# Nanobody replacements against a Nocardioides DUF4288 domain-containing protein

Target, the DUF4288 domain-containing protein: MIRWVYLIKYPEGVSIEDGERWYLGTHTQEAKQMAEHGLVSYKTWRALTAPVGTKSRSAEFLNQWVRVTELVFRDWDAYRASVIDAPIEYSGAPYGEKGFEYTTVFLGDEAPEYDLLREVPELP

Starting nanobody, numbered sequentially along the chain: QVQLVESGGGSVQAGGSLRLSCAASGTFSDFKQIGWFRQAPGKEREGVAALDTEIGGTYYADSVKGRFTVSLDNAKNTVYLQMNSLKPEDTALYYCAAARRSWSGQLGAGNYDYWGQGTQVTVSA

A model of the two together, with the target as the first chain:
Amino acid sequence: MIRWVYLIKYPEGVSIEDGERWYLGTHTQEAKQMAEHGLVSYKTWRALTAPVGTKSRSAEFLNQWVRVTELVFRDWDAYRASVIDAPIEYSGAPYGEKGFEYTTVFLGDEAPEYDLLREVPELP
Amino acid sequence: QVQLVESGGGSVQAGGSLRLSCAASGTFSDFKQIGWFRQAPGKEREGVAALDTEIGGTYYADSVKGRFTVSLDNAKNTVYLQMNSLKPEDTALYYCAAARRSWSGQLGAGNYDYWGQGTQVTVSA
């Protein structure tokens, strides 16, 4: 299994409400078509707002992301088929020139590489 | 350095087809968004089609949906715009554009940092 994890936020000047309405109501609904090419799980979470001290620079860093989305593909061939070979035709965001900003990582299976409360990792 | 160069423009009668190409002197692997824009005389530049090379997906202006197709050939480091069923209102200077920023693909010109010089498409009635 290939787990593709996104952190997203909306453009400056776009309210979170407008971004969420479009992302959850349109973008993700169009993206569901990847299930025809081997997307096997598609989950999303609203990010929490972490409490911070009275010095607010930590707040901007810790709380900059709005949402986390996870896509799971059977394998790399399914990912390539969905994302590269037959890309979804999206309608795009109604509120401007940009939809959402993101950063992303690919992970393996759901089982963690280490459970750090139970083990000490082997170091390189 | 990356430079974008369009080709494949020309004159064609209404109903005809053209395929535009955009080549990079570097590589498209660093770009997360690639798009096609056009500008007719006296009009603002408008987005025509875009391809997100990182998270996947294509975007099309309503005026070209079903007629135009954007695609990327990584082996040739070339992006294409296949234009079918051309109409006189498709007459414009067509630009290739690219961005390295991690934004979802859209047709807004402000999302793009690198631009080609353009190739002319003229569609006669």
């Amino acid at each position: 299994m290939i787990r593709w994890v996104y952190l997203i936020k909306y453009p400056e000047g776009v309210s979170i409400e407008d971004g969420e309405r479009w992302y959850l109501g349109t973008h993700t609904q169009e993206a569901k078509q990847m299930a025809e090419h081997g997307l096997v799980s598609y989950k999303t979470w609203r990010a929490l707002t972490a409490p911070v001290g009275t010095k607010s620079r930590s707040a901007e860093f810790l709380n900059q992301w709005v949402r986390v989305t996870e896509l799971v593909f059977r394998d790399w061939d399914a990912y390539r088929a969905s994302v590269i070979d037959a890309p979804i035709e999206y309608s795009g965001a109604p509120y401007g020139e940009k939809g959402f900003e993101y950063t992303t990582v690919f992970l393996g299976d759901e089982a963690p590489e280490y459970d750090l409360l139970r083990e000490v990792p082997e170091l390189p | 350095q990356v430079q974008l160069v369009e080709s494949g423009g020309g004159s064609v009668q209404a109903g005809g087809s053209l395929r535009l190409s955009c080549a990079a002197s570097g590589t498209f692997s660093d770009f997360k968004q690639i798009g096609w824009f056009r500008q007719a005389p006296g009009k603002e530049r408008e987005g025509v089609a875009a391809l997100d090379t990182e998270i996947g997906g294509t975007y099309y202006a309503d005026s070209v949906k079903g007629r135009f197709t954007v695609s990327l050939d990584n082996a040739k480091n070339t992006v294409y715009l296949q234009m079918n069923s051309l109409k006189p209102e498709d007459t414009a200077l067509y630009y290739c554009a690219a961005a390295r920023r991690s934004w979802s693909g859209q047709l807004g010109a402000g999302n793009y940092d690198y631009w080609g010089q353009g190739t002319q498409v003229t569609v006669s009635a």

Every structure here, and every verdict on whether a change strengthens, weakens or maintains binding, is computed rather than measured.

## R101Y/Q106Y

What do two tyrosines do in the nanobody's CDR3 loop? They are expected to hurt. Replacing Arg101 removes a positive charge near target Lys98, but Tyr101 finds no lasting partner. Tyr106 touches Lys98 while giving up Gln106's hydrogen bonds to the target backbone at Ala93, Gly96 and Gly99, and the pose shifts. The starting design remains the template, the best design so far, on which the next trial builds.

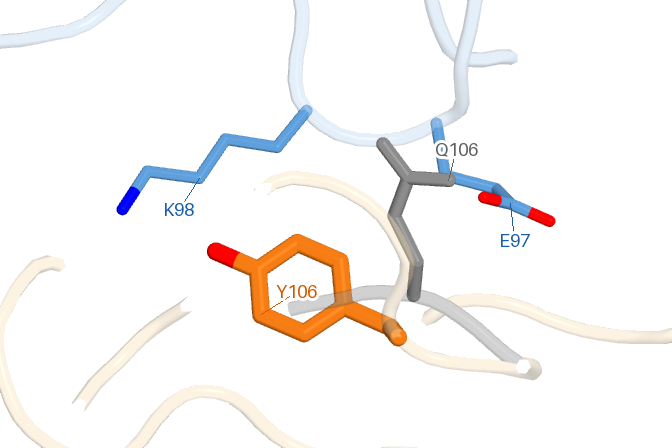
Q106Y near target Glu97 and Lys98, with the old binder laid onto the new pose, the old side chain gray, the new one orange and the target blue. The close-ups each come from a single predicted structure, whose polar contacts are dashed; a bond that most other predictions lack is treated as absent in the text.

## S104N/Q106L

How about asparagine and leucine in the same loop? This pair is expected to help, and both enter the template. Ser104 was hydrogen-bonded to target Phe100, whereas Asn104 only grazes Pro11, Lys98 and Glu101. Leu106 trades glutamine's hydrogen bonds for contact with target Lys98 and a bond from its own backbone to Glu97.

The nanobody repositions: its Tyr59 and Leu107 reach Glu97, Ser102 bonds to Lys98, and Arg101 no longer sits near that lysine's like charge. The new fit may explain the gain, though this trial cannot divide the credit.

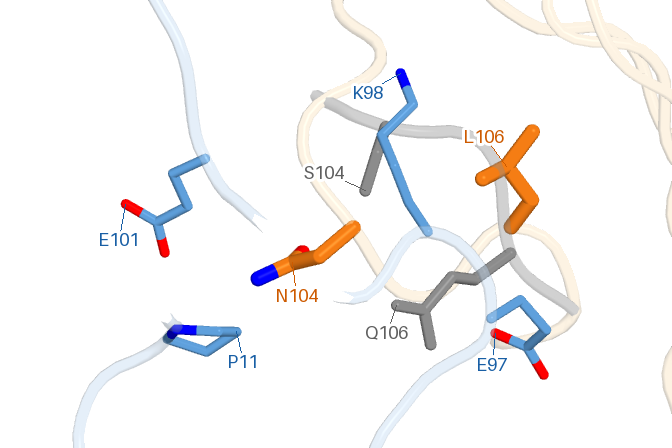
S104N/Q106L with target Pro11, Glu97, Lys98 and Glu101, the old binder laid onto the new pose.

## G105E/L107Y

What if two neighbouring CDR3 residues grow? The pair is expected to hurt badly. In the template, Gly105 skims target Glu97 and Lys98, and Leu107 rests against Glu97. The variant cannot be placed reliably, so crowding or repulsion from Glu97 is only a guess.

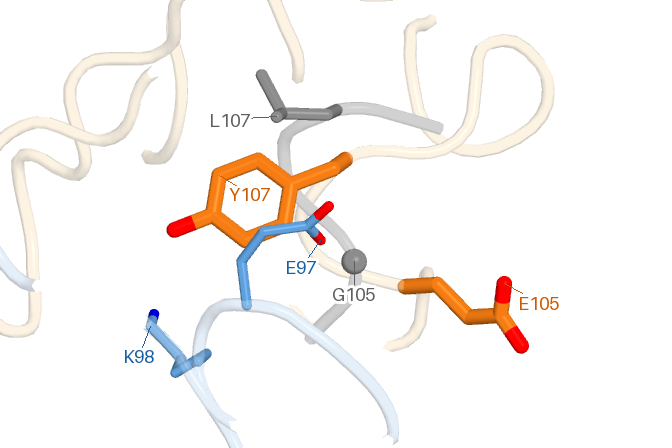
G105E/L107Y laid onto the template's pose, beside target Glu97 and Lys98.

## E54L

Can leucine stand in for glutamate in CDR2? The swap is expected to hurt severely. Glu54 both touches target Tyr102 and hydrogen-bonds to it. Leucine's side chain cannot form such a bond, and no dependable binding pose emerges.

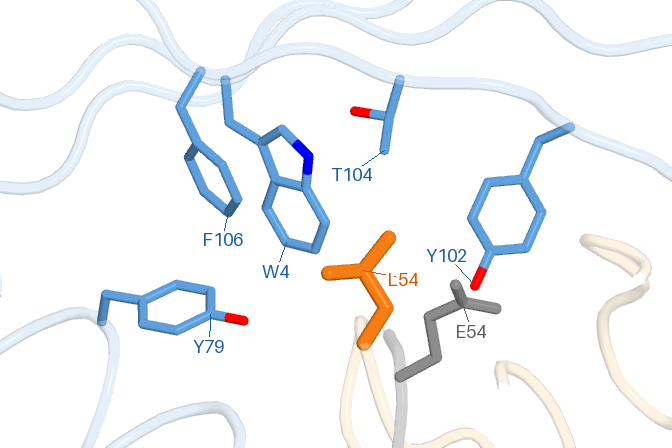
E54L among target Trp4, Tyr79, Tyr102, Thr104 and Phe106.

## T58L

How does leucine fare further along CDR2? Here it is expected to help, and it joins the template. Thr58 touched target Pro87 and made backbone hydrogen bonds with Ile88 and Tyr90. Leu58 keeps all of this and also reaches Glu89, while the nanobody's Leu106 gains contact with Glu97. The longer nonpolar side chain probably covers more surface without disturbing the backbone pairing.

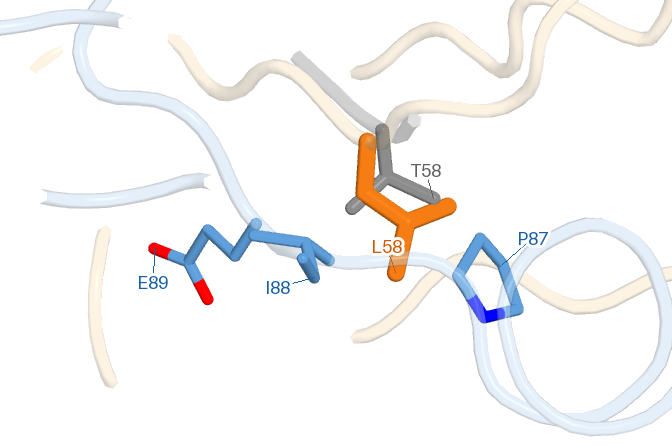
T58L beside target Pro87, Ile88 and Glu89.

## L58W

What about a still larger residue there? Tryptophan is expected to hurt a great deal. Leu58 fits against target Pro87 and Glu89, but with Trp58 the nanobody's placement becomes uncertain. The rigid double ring may be too bulky to let the two backbones pair.

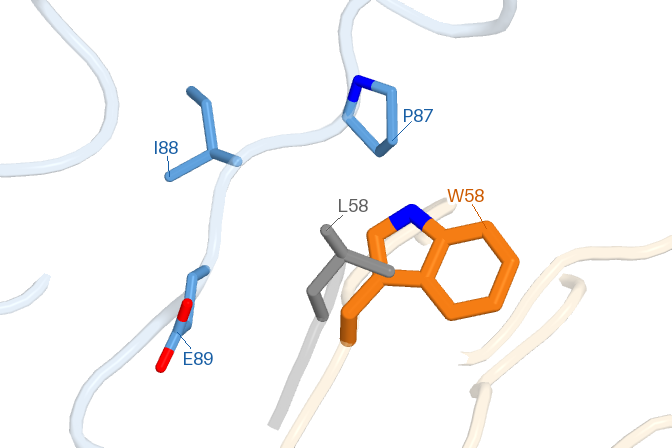
L58W with target Pro87, Ile88 and Glu89.

## Y59F

Does the hydroxyl of CDR2's Tyr59 matter? Removing it is expected to hurt sharply. Phe59 still lies against target Tyr90 and Gly92 but loses Glu97. The nanobody's Asn104, which in the current template hydrogen-bonds to the backbone of target Glu97, Lys98 and Gly99, loses bonds to each. The hydroxyl may help hold this target loop where CDR3 can engage it.

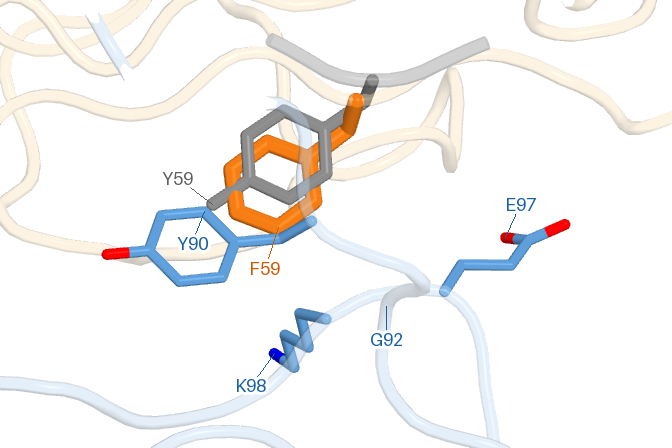
Y59F near target Tyr90, Gly92, Glu97 and Lys98.

## E54S/S102G

What comes of shortening a side chain in both CDR2 and CDR3? Together, the replacements are expected to hurt greatly. Ser54 keeps a hydrogen bond to target Tyr102 but lacks glutamate's packing against it. Gly102 cannot make serine's bond to target Lys98, and the nanobody's Leu107 loses its backbone bond to Glu97. Either replacement could be responsible.

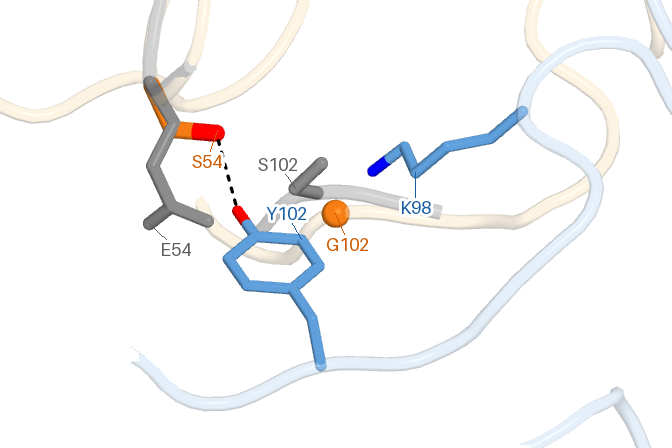
E54S/S102G with target Lys98 and Tyr102.

## W103R

What happens when CDR3's tryptophan becomes arginine? Predicted binding is essentially unchanged, and the template keeps Trp103. Both residues only brush target Lys98, and the nanobody's Leu106 loses contact with Glu97 at no evident cost. Trp103 touched several target residues in the starting pose but now seems peripheral.

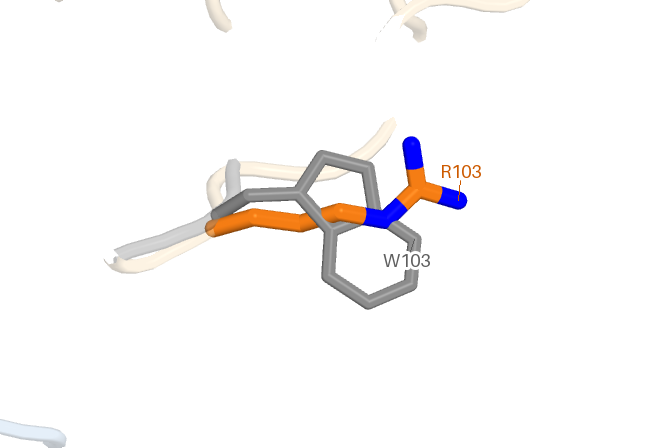
W103R, with no target residue near enough to draw.

## Y59L

Can leucine take over from Tyr59? It is expected to hurt heavily. Tyrosine spans target Tyr90, Gly92 and Glu97, while the leucine variant has no trustworthy pose. Together with the phenylalanine result, this suggests that a hydrophobic group alone falls short here.

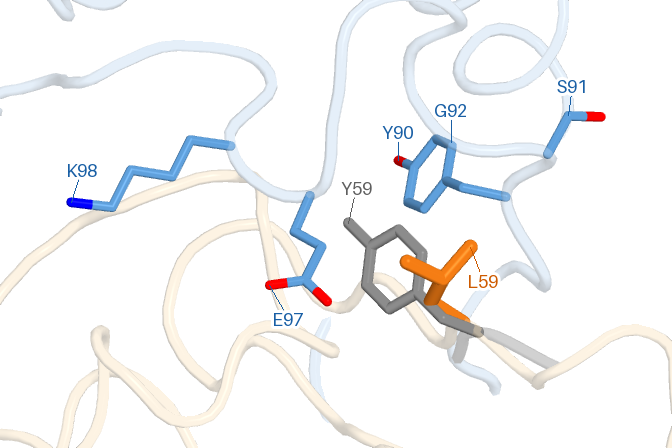
Y59L near target Tyr90, Ser91, Gly92, Glu97 and Lys98.

## G57R/L58M

How do two long, flexible side chains suit CDR2? They are expected to hurt badly. Gly57 lightly touches target Pro87, Ile88 and Tyr90, right beside Leu58's backbone bonds. Arginine might crowd that pairing, but the variant's position is unresolved and methionine's share cannot be separated out.

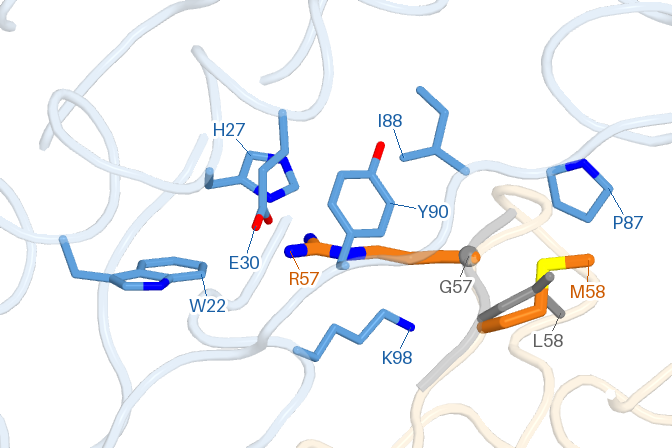
G57R/L58M laid onto the template's pose, with target residues including Pro87, Ile88, Tyr90 and Lys98.

## L106P

What does proline do at CDR3 position 106? It is expected to hurt severely. Pro106 still touches target Glu97 and Lys98 but lacks the backbone NH to repeat leucine's bond to Glu97. The nanobody's Asn104 also loses bonds to Tyr95, Glu97 and Lys98. A new bond from its Ser102 to target Tyr102 apparently cannot compensate.

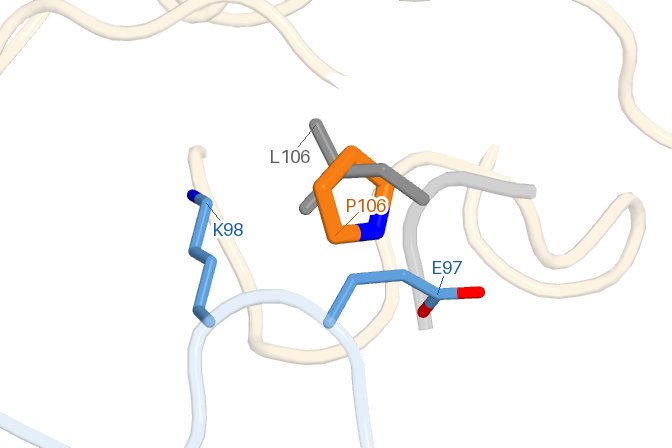
L106P beside target Glu97 and Lys98.

## E54T

Does threonine suit position 54? It is expected to hurt by a wide margin. Glutamate's bond and packing with target Tyr102 give way to faint contacts with Trp4, Tyr79, Val83 and Tyr102. The nanobody's Asn104 also loses its backbone pairing with Glu97 and Lys98. Though polar, threonine may be too short to do glutamate's job.

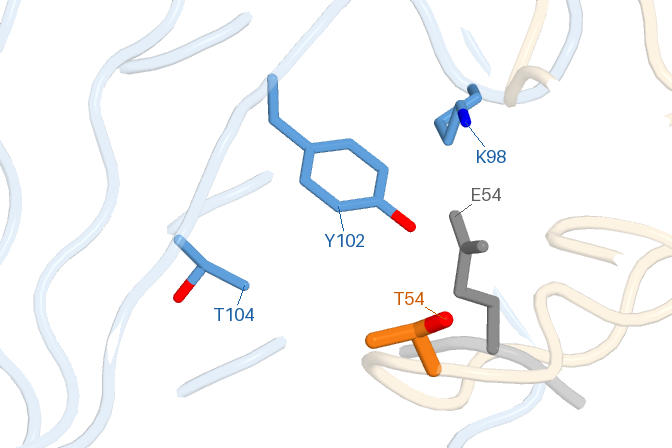
E54T with target Lys98, Tyr102 and Thr104.

## G56L/G57E

What if both CDR2 glycines gain side chains? This is expected to hurt greatly. Gly56 skirts target Val83 and Tyr90, and Gly57 skirts Pro87, Ile88 and Tyr90. The variant yields no reliable complex. Glycine permits close approach and unusual backbone angles, and either could matter here.

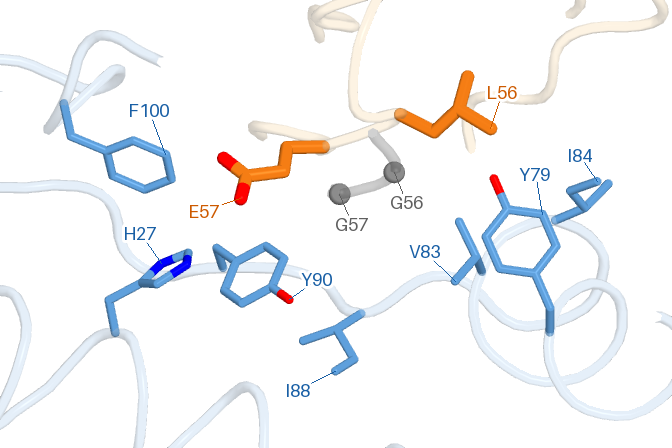
G56L/G57E among target residues including Tyr79, Val83, Ile88 and Tyr90.

## D52G

How much does CDR2's Asp52 contribute? Replacing it with glycine is expected to hurt heavily. In the template it forms a salt bridge with target Lys98. Gly52 holds no consistent contact, and the nanobody's Leu106 slips off Glu97. The lost charge pairing is a likely cause, although glycine may also loosen the loop.

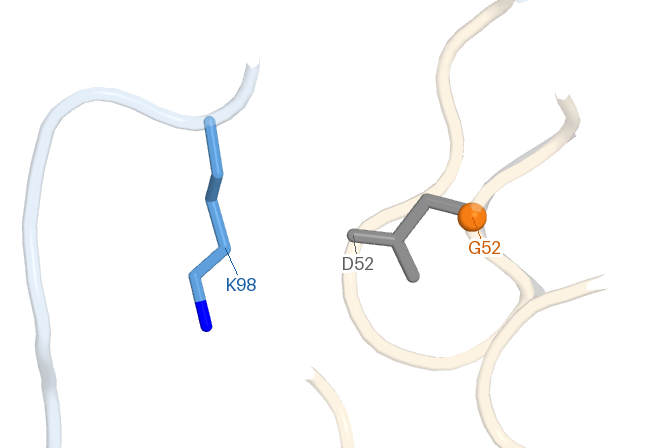
D52G beside target Lys98.

## L106Q

What happens when position 106 returns to glutamine? The reversal is expected to hurt sharply. Gln106 touches more of the target than leucine does and hydrogen-bonds to the backbone of Ala93, Gly96, Glu97 and Gly99. But the pose shifts: the nanobody's Asp52 and Ser102 lose their bonds to Lys98, Tyr59 leaves Glu97, and Arg101 approaches Lys98 again.

This isolates leucine's value in the template. Glutamine's local bonds seem to come at the expense of the wider interface.

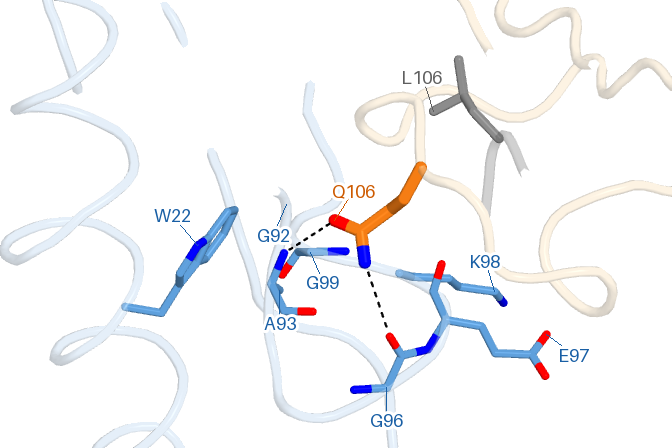
L106Q with target residues including Ala93, Gly96, Glu97, Lys98 and Gly99.

## L106A

Will a small nonpolar residue serve at 106? Alanine is expected to hurt badly. Leucine's contacts with target Glu97 and Lys98, backbone bond included, dwindle to a slight touch on Glu97. The nanobody's Asn104 loses a bond to Lys98, although its Ser102 gains one to target Tyr102. Leucine's bulk probably helps seat the loop.

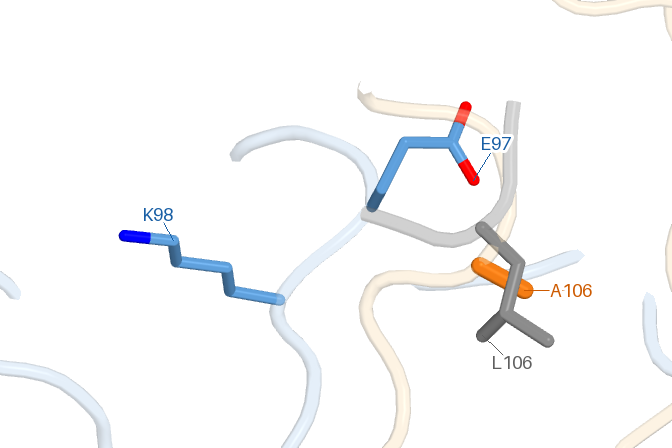
L106A near target Glu97 and Lys98.

## E54A

And alanine at position 54? It is expected to hurt, though less than the other replacements there. Ala54 gives up glutamate's hold on target Tyr102 and only grazes Trp4, Tyr79 and Tyr102. The nanobody's Asn104 and Leu106 each lose an interaction with Glu97. The contacts do not explain why alanine costs less than threonine.

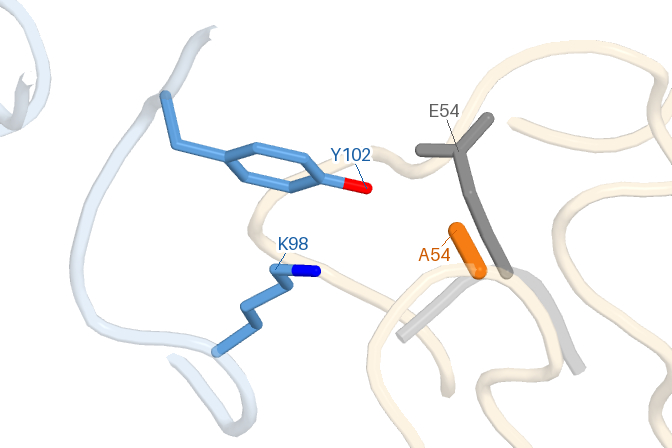
E54A with target Lys98 and Tyr102.

## What this target wants from a binder

The best design carries T58L/S104N/Q106L. It is predicted to bind far better than the starting nanobody, with moderate confidence in the modelled interface.

Its sequence: QVQLVESGGGSVQAGGSLRLSCAASGTFSDFKQIGWFRQAPGKEREGVAALDTEIGGLYYADSVKGRFTVSLDNAKNTVYLQMNSLKPEDTALYYCAAARRSWNGLLGAGNYDYWGQGTQVTVSA

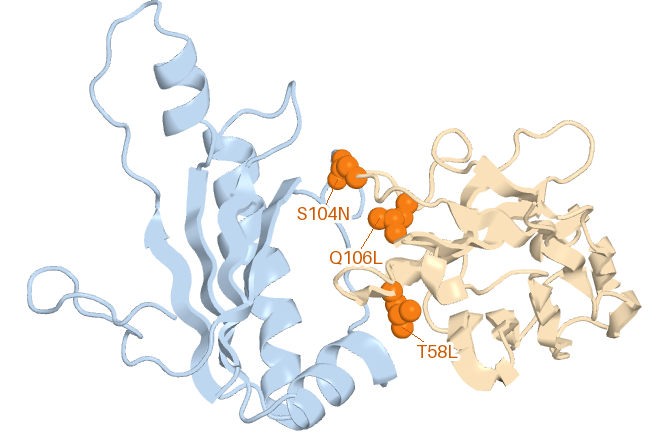
The final complex, with the target pale blue, the nanobody pale orange and side chains that differ from the start as orange spheres.

In CDR2, the predictions favor Asp52 to pair with target Lys98, and Glu54, which has both the reach and the polarity to engage target Tyr102. They favor a medium-sized nonpolar leucine at 58, covering target Pro87 and Glu89 while its backbone bonds to Ile88 and Tyr90. Position 59 does best as tyrosine, hydroxyl included. The nanobody's Ile55, against target Trp4, Tyr6, Lys98, Phe100 and Tyr102, and its framework Tyr60, against Glu89, were never varied.

In CDR3, the favored arrangement centres on target Glu97 and Lys98. Leu106 supplies nonpolar bulk and a backbone NH, Leu107 also holds Glu97, Ser102 bonds to Lys98, and Asn104 bonds along the target loop's backbone. Only leucine at 106 was shown to matter on its own, while position 103 tolerates arginine.

The predictions argue against tryptophan at 58, hydrophobic substitutes at 59, losing either CDR2 acid, and proline, alanine or glutamine at 106. Glycines 56, 57 and 105 are safest left alone, though they were changed only within paired replacements. Above all, the models favor keeping both loops seated around target Glu97 and Lys98 over adding hydrogen bonds at any single position.